Student: A tryptophan on a helix is the most distinctive residue of this site on RecA, the recombinase from Ursidibacter maritimus. The binder is a nanobody, and both chains are numbered sequentially, without antibody-style numbering.

Target: MKKFLTVFALTAGFSANVMAADFPKVCEEYFELAAEWLEKSGQQGEVQKAALDVIKQQFAEVPKDAQEEACKQALVEIKKALGK

Starting nanobody: QVQLQESGGGLVQAGGSLRLSCAVSGSTSSIKVMDWYRQAPGKQRELVASLASNGKTVYADSVKGRFTITRDNAKNTVYLQMNSLKPEDTAVYYCHAFSSDSRRRYEINQYWGQGTQVTVSS

Structure prediction before any mutation:
């Protein structure tokens, strides 16, 4: 019982840092702009961090061979949202 | 397209309780964070509570232990349970959401409700 709860907690708490180390550079650029967008939308501190974590988890679920293209398209859209 | 509608506000005596509801309609699958903000007269809008899609919650220090944010996915509704209310909690409470899409349109958007008044009398 406790071992299964530990495994669930460990898998649920799988670090975005491990997944982020594998992201294409264009995705890192997107995450920086997403942080800016969140801040301008009033999302700061712990809320901003929590929001970025779910965004990174979302892109980590994109197949690896599709991540660069997904982030390139997301970059286009977030630049529009930021007025750039 | 996401639409947010708050309800449950009203007048309550200090020490009382209220539960706010935020009904979410439209394209809800892209929503990543649901929040409650409040704005008292003459003050800036401030965070009250936040719930991310991964279950993480954040609370303002002033409401910790008194307020609880929860979500009912079947009803597409987010709640703010407010206990031990104080006159300082008097404000317009706003539901807020942000959405992020990584597969089709790749958009990032935020949405605000129109707000619901909470008045706590001493």
């Amino acid at each position: 019982m406790k071992k299964f709860l530990t495994v669930f907690a460990l898998t649920a708490g799988f670090s975005a840092n491990v997944m982020a180390a594998d992201f294409p550079k264009v995705c890192e650029e997107y995450f920086e702009l997403a942080a800016e967008w969140l801040e301008k939308s009033g999302q700061q501190g712990e809320v901003q961090k929590a929001a970025l974590d779910v965004i990174k988890q979302q892109f980590a679920e994109v197949p690896k061979d599709a991540q660069e293209e997904a982030c390139k398209q997301a970059l286009v859209e977030i630049k529009k949202a930021l007025g750039k | 397209q996401v639409q947010l509608q708050e309800s449950g506000g009203g007048l309550v005596q200090a020490g009382g309780s209220l539960r706010l509801s935020c009904a979410v309609s439209g394209s809800t699958s892209s929503i990543k964070v649901m929040d409650w903000y409040r704005q008292a007269p003459g003050k800036q809008r401030e965070l009250v509570a936040s719930l991310a899609s991964n279950g993480k919650t954040v609370y303002a220090d002033s409401v910790k232990g008194r307020f609880t944010i929860t979500r009912d996915n079947a009803k597409n509704t987010v709640y703010l349970q407010m206990n031990s209310l104080k006159p300082e909690d008097t404000a317009v409470y706003y539901c807020h959401a942000f959405s992020s899409d990584s597969r089709r349109r790749y958009e990032i958007n935020q949405y605000w409700g129109q707000g619901t008044q909470v008045t706590v009398s001493s």

How does the nanobody meet that tryptophan?

Tutor: Its CDR3 residues Phe98, Ile108 and Gln110 gather around the target's Trp37, while CDR1, CDR2 and the framework add contacts on the largely helical surface nearby. Every structure and binding effect here comes from calculation rather than experiment.

Student: Take F98L + D101I in CDR3. Phe98 rests on the target's Trp37, Leu38, Ala51 and Ile55, while Asp101 grazes its Gln58 and Phe59.

Tutor: This mutant is predicted to bind more weakly than the start. Leu98 keeps only the target's Trp37 and Ile55. Ile101 settles against its Gln58 and Phe59, but the binder's Ser100 loses a backbone hydrogen bond, and Asn54 and Ser102 lose packing. The loop may have shifted, through either mutation.

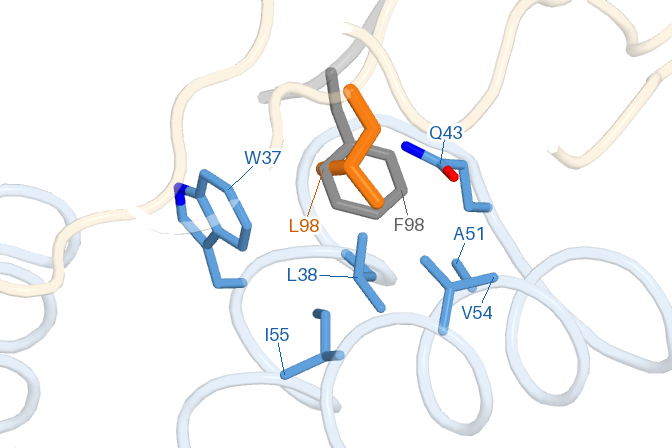
F98L near the target's Trp37, Leu38 and Ile55, with the old side chain gray, the new one orange and target residues blue. Throughout, dashed lines are the polar contacts of just the one model drawn; a bond that most other predictions lack is treated as absent in the text.

Student: What about F98M + S102R? It replaces the same phenylalanine, plus a CDR3 serine lying against the target's Gln58 and Phe59.

Tutor: By the score it is far inferior to the start, and no reliable binding arrangement emerges. Flexible methionine may fill the ring's space poorly, but the two mutations cannot be separated here.

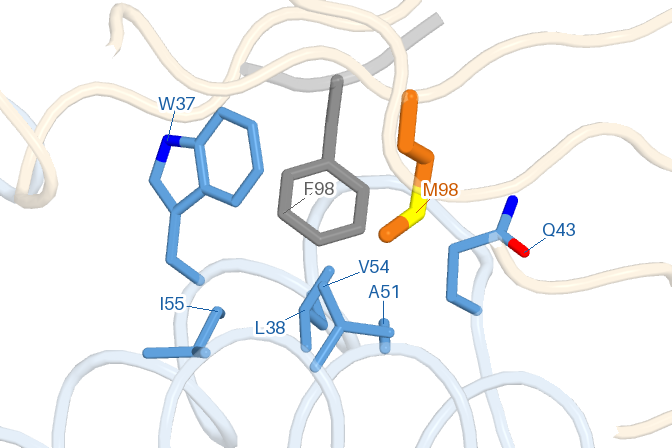
F98M beside the target's Trp37, Leu38, Ala51 and Ile55.

Student: And Y106L alone? This CDR3 tyrosine covers the target's Ala70, Gln73 and Ala74.

Tutor: Expect a much weaker binder, with no dependable placement on the target. Alanines leave room for a broad ring to lie close to a helix, and leucine probably cannot cover that patch.

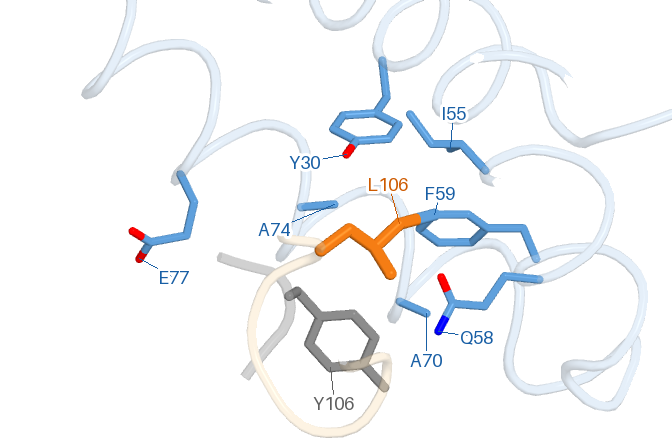
Y106L with the target's Phe59, Ala70 and Ala74.

Student: How does S102R + R105G fare? In CDR3, Ser102 touches the target's Gln58 and Phe59, and Arg105 only brushes its Glu77.

Tutor: It is predicted to bind more tightly and becomes the best design so far. Arg102 makes no steady contact and Gly105 hardly any, but the binder's Tyr106 trades the target's Gln73 for Gln58 and Phe59. Perhaps glycine's flexibility lets the ring reseat, though neither mutation is isolated.

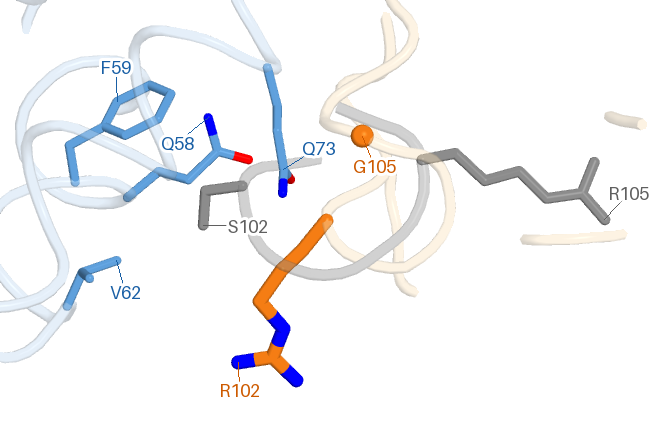
S102R + R105G near the target's Gln58, Phe59 and Gln73.

Student: Building on that, consider D35M + Y106R. CDR1's Asp35 now just skims the target's Gln43, and Tyr106 contacts its Gln58, Phe59, Ala70 and Ala74.

Tutor: That mutant is far inferior by the score, and its position on the target is uncertain. A charged arginine seems ill suited to the tyrosine's mostly nonpolar patch, although Met35 could contribute.

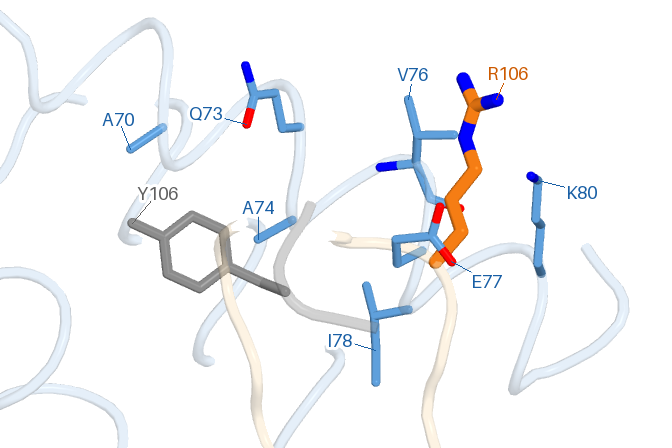
Y106R laid onto the earlier design's pose, near the target's Ala70, Ala74 and Glu77.

Student: F98Y + Y106F adds a hydroxyl to the ring by the target's Trp37 and Leu38, and removes one from the ring by its Phe59 and Ala70. What happens?

Tutor: Predicted binding is much weaker, and no convincing complex forms. Burying a hydroxyl at binder position 98 may be costly, or the one at 106 may matter. Keeping both positions aromatic is evidently not enough.

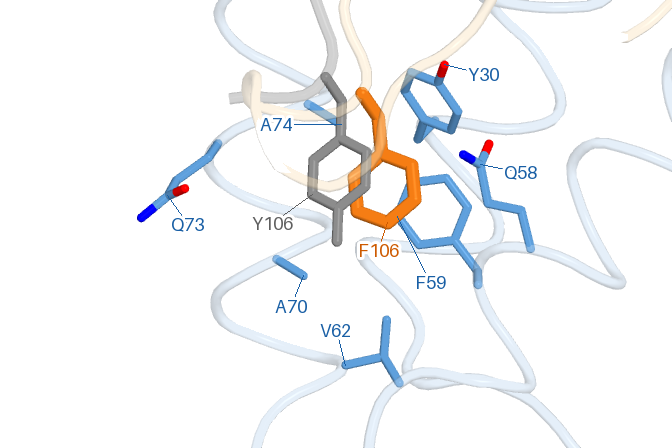
Y106F among the target's Gln58, Phe59, Ala70 and Ala74.

Student: What of I108L + Q110N? Both CDR3 residues touch the target's Trp37; Ile108 also reaches its Ile78, and Gln110 hydrogen-bonds to its Ser41.

Tutor: The pair is superior by the score and is carried forward. Asn110 keeps both contacts and adds a hydrogen bond to the target's Gln43, so the shorter amide may fit this polar edge better. Leu108 touches only Trp37, and the binder's Ser50 leaves the target's Val47. The credit belongs to the pair.

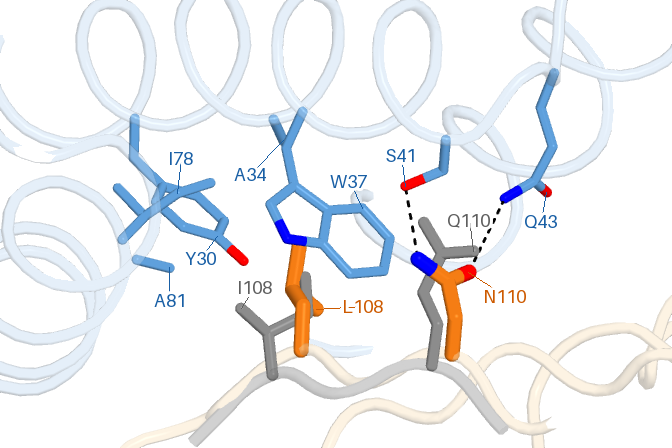
I108L + Q110N around the target's Trp37, Ser41, Gln43 and Ile78.

Student: Now Y106L + E107H. Tyr106 still spans the target's Gln58, Phe59, Ala70 and Ala74, and its neighbour Glu107 sits near a like charge, the target's Glu77.

Tutor: This one is expected to be a far weaker binder, with no trustworthy pose. Any relief of charge repulsion fails to rescue it. Since Y106L alone was also very costly, losing the tyrosine is the likelier cause.

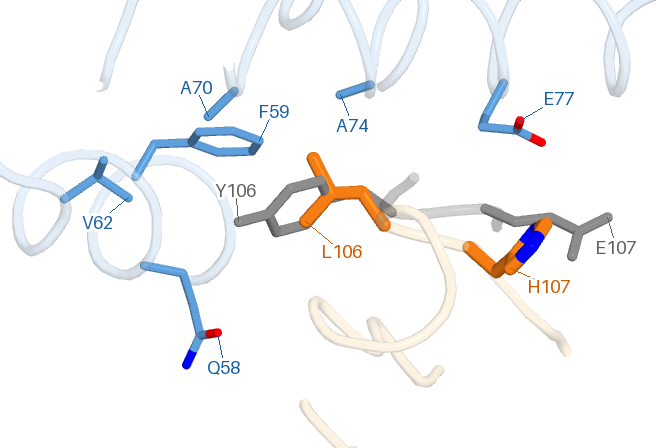
Y106L + E107H near the target's Phe59, Ala70, Ala74 and Glu77.

Student: How about V58L + L108W? CDR2's Val58 lies on the target's Glu46 and Val47, and Leu108 on its Trp37.

Tutor: It scores as far inferior to the best design so far, and the model cannot dock it with confidence. Both side chains grow, so crowding at either spot is plausible.

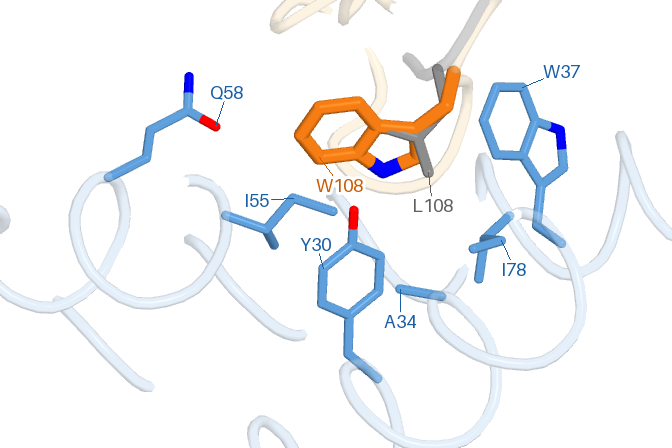
L108W overlaid on the earlier design's pose, by the target's Trp37, Ile55 and Ile78.

Student: What does Y106I do to the contact with the target's Gln58, Phe59, Ala70 and Ala74?

Tutor: The mutant is predicted to bind far more weakly and finds no reliable placement. Isoleucine, like leucine, is hydrophobic but lacks the flat ring and hydroxyl, suggesting that this patch needs more than a greasy side chain.

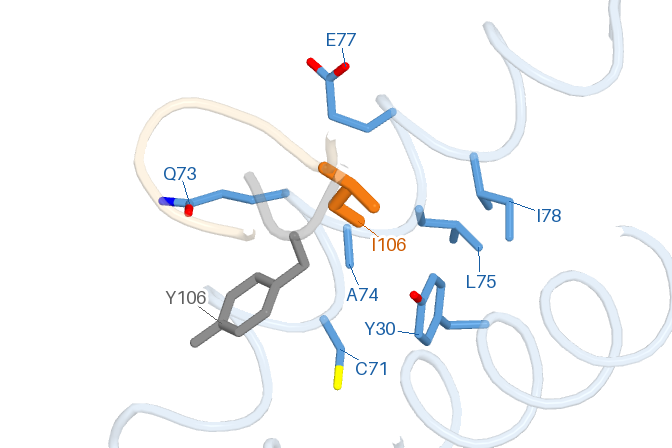
Y106I placed on the earlier design's pose, near the target's Gln73, Ala74 and Glu77.

Student: And F98L by itself? Phe98 still contacts the target's Trp37, Leu38, Ala51 and Ile55.

Tutor: This is expected to be a stronger binder, and it becomes the best design so far. Leu98 touches just the target's Trp37 and Leu38, while the binder's Leu108 gains Ile55 and Ile78 on the target. The smaller side chain may let its neighbour sink in. The earlier F98L mutant included D101I and had a different CDR3 around it, which could explain the contrast.

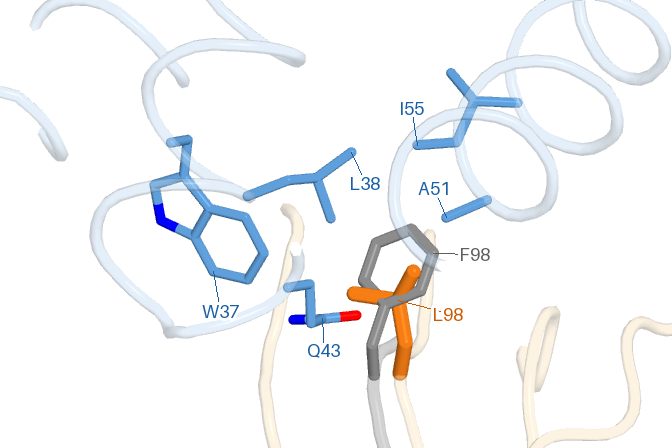
F98L against the target's Trp37, Leu38 and Ile55.

Student: Then what about N54D + L98T? CDR2's Asn54 leans on the target's Val54, and Leu98 on its Trp37 and Leu38.

Tutor: The score is about level, so neither mutation is kept. Asp54 holds the same contact. Thr98 stays on the target's Trp37 and swaps Leu38 for a hydrogen bond to Gln43, possibly offsetting the lost packing.

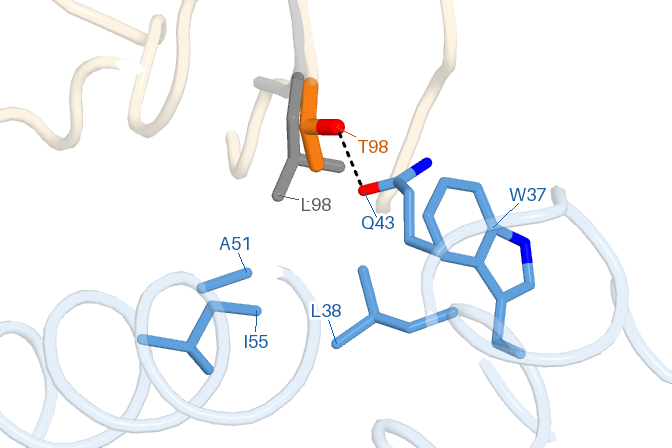
L98T with the target's Trp37, Leu38 and Gln43.

Student: Consider S100L + L108I. CDR3's Ser100 hydrogen-bonds to the target's Gln58 through side chain and backbone, and Leu108 nestles among its Ala34, Trp37, Ile55 and Ile78.

Tutor: The prediction is weaker binding. Leu100 packs against the target's Ile55 and Gln58 without those bonds, and Ile108 retains only Trp37 and Ile78. The binder's Lys32 gains a hydrogen bond to Gln58, but Tyr106 loses touch with that residue. Either the polar or the nonpolar losses could be responsible.

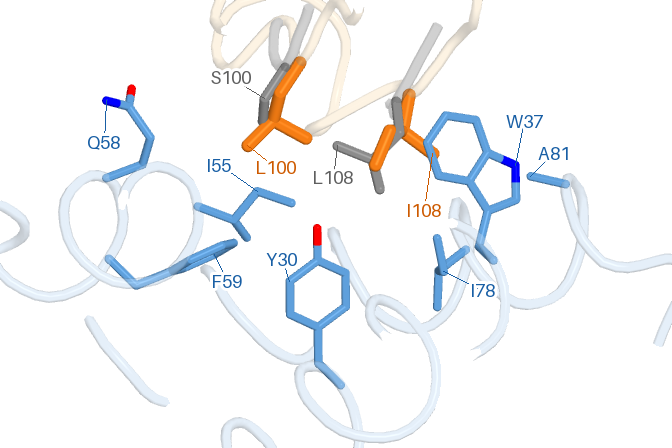
S100L + L108I among the target's Trp37, Ile55, Gln58 and Ile78.

Student: In CDR2, how does N54F + K56W do? Asn54 touches the target's Val54, and Lys56 scarcely meets its Ala50.

Tutor: It is expected to be a much weaker binder, and no clear pose results. Two large rings may be more than the space beside this helix can hold.

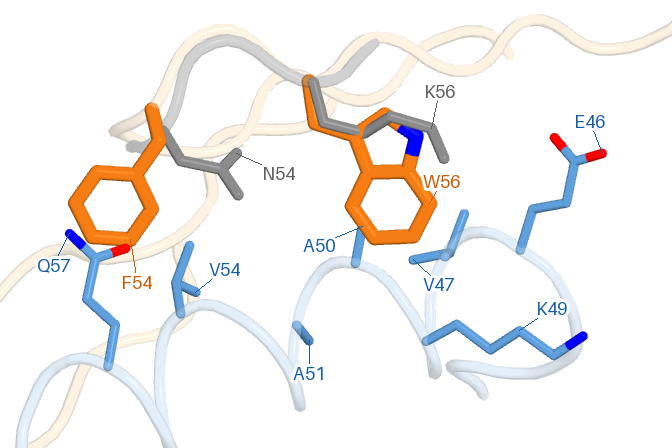
N54F + K56W set on the earlier design's pose, along the target's Ala50 and Val54.

Student: G105R + L108I restores two starting residues. Gly105 only grazes the target's Gln73, Ala74 and Glu77, while Leu108 contacts its Ala34, Trp37, Ile55 and Ile78. What is the result?

Tutor: The mutant is inferior by the score. Arg105 forms a salt bridge with the target's Glu77, but Ile108 keeps only Trp37. The binder also loses Ser100's backbone hydrogen bond and Asn110's bond to the target's Gln43. An exposed salt bridge probably cannot repay those losses.

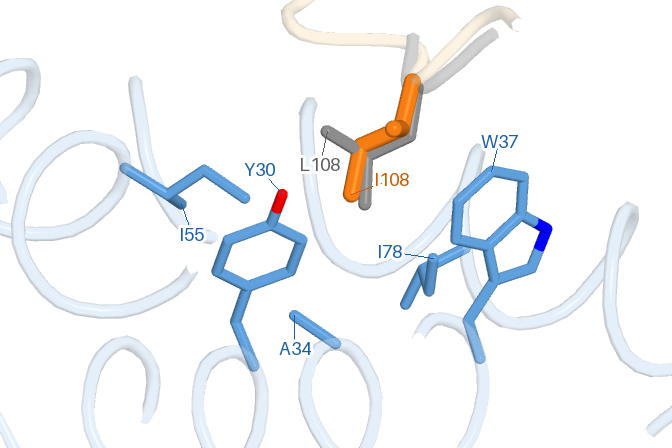
L108I beside the target's Ala34, Trp37, Ile55 and Ile78.

Student: What if L108V alone changes that same leucine between the target's Trp37, Ile55 and Ile78?

Tutor: It is predicted to bind much more weakly, with no credible docking. Valine is shorter and, like isoleucine, branches near the backbone, so it likely cannot reach into the hydrophobic cluster as leucine does.

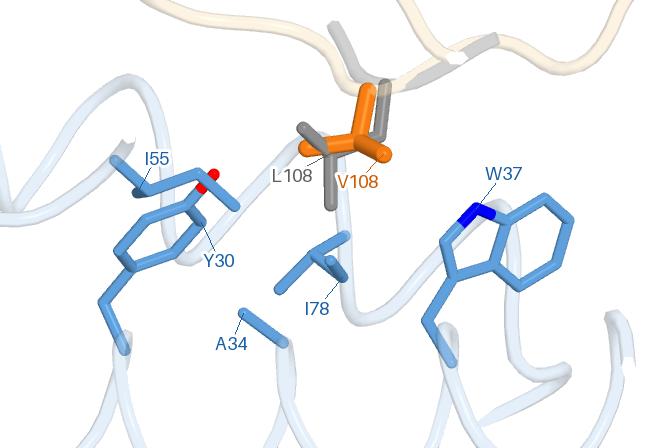
L108V facing the target's Ala34, Trp37, Ile55 and Ile78.

Student: And N54R, at the CDR2 asparagine resting on the target's Val54?

Tutor: By the score this mutant is far inferior, and its pose is unresolved. With aspartate tolerated in one pair and phenylalanine present in a much weaker one, the position seems to prefer a compact side chain, though charge may matter too.

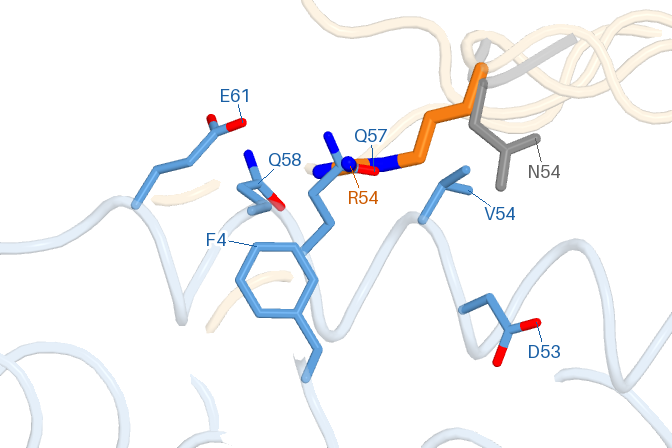
N54R superimposed on the earlier design's pose, near the target's Asp53, Val54 and Gln57.

Student: What comes of V33Y + S100Q? CDR1's Val33 sits on the target's Ala51, and Ser100 hydrogen-bonds to its Gln58.

Tutor: A far weaker binder is expected. Tyr33 hydrogen-bonds to the target's Gln43 and packs against Val47 and Ala51, while Gln100 bonds to its Tyr30 and Gln58. The binder's Lys32 also bonds to Gln58. However, the backbone bond from position 100 disappears and Leu108 leaves the target's Ile78. The added bulk may pry the interface apart, but the contacts hardly explain so large a drop.

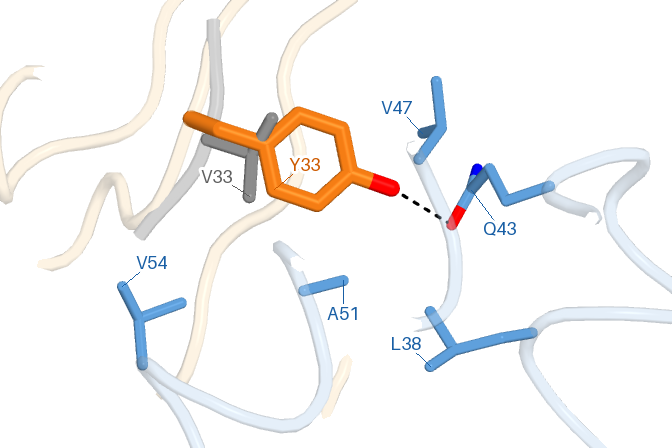
V33Y near the target's Gln43, Val47 and Ala51.

Student: How about K56I, where CDR2's lysine only brushes the target's Ala50?

Tutor: Predicted binding is essentially unchanged, so the lysine stays. Ile56 makes equally little contact, which suggests a position at the rim of the interface.

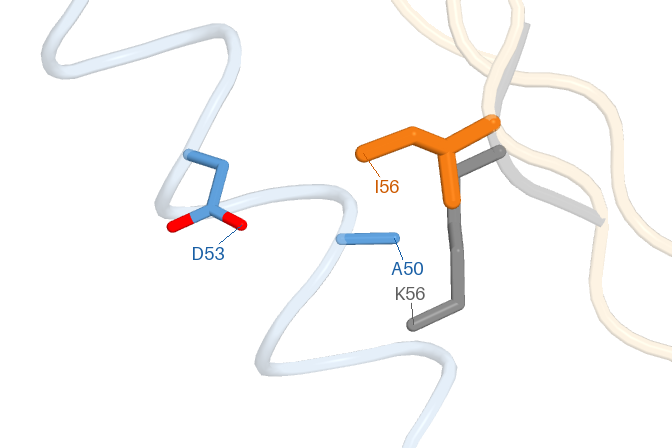
K56I by the target's Ala50 and Asp53.

Student: Which design comes out best overall?

Tutor: The one carrying F98L + S102R + R105G + I108L + Q110N, all in CDR3. It is predicted to bind far more tightly than the start, with a confidently modelled interface.

Its sequence is: QVQLQESGGGLVQAGGSLRLSCAVSGSTSSIKVMDWYRQAPGKQRELVASLASNGKTVYADSVKGRFTITRDNAKNTVYLQMNSLKPEDTAVYYCHALSSDRRRGYELNNYWGQGTQVTVSS

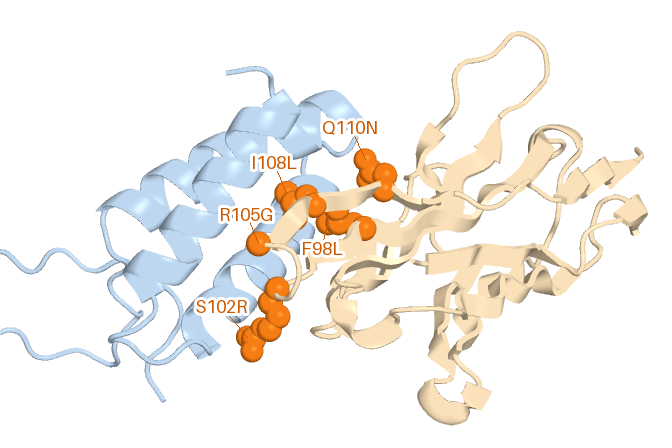
The whole final complex, with the target pale blue, the binder pale orange and side chains that differ from the start as orange spheres.

Student: So what does this target want from a binder?

Tutor: The predictions favor leucines at binder positions 98 and 108, packed around the target's Trp37 and together reaching its Ala34, Leu38, Ile55 and Ile78. They favor tyrosine at 106, across the target's Gln58, Phe59, Ala70 and Ala74; every mutant replacing it scores far lower. Small polar residues appear to suit the edges, with Ser100 bonding to the target's Gln58 and Asn110 to its Ser41 and Gln43. Arg102 and Gly105 are favored as a pair, perhaps for shaping the loop.

Avoid valine at binder position 108 and arginine at 54. On evidence from paired mutations only, be wary of isoleucine or tryptophan at 108 and of larger side chains at 33, 54, 58 and 100. New contacts are not favored when they come at the expense of the packing around the target's Trp37 or the hydrogen bonds to its Gln58.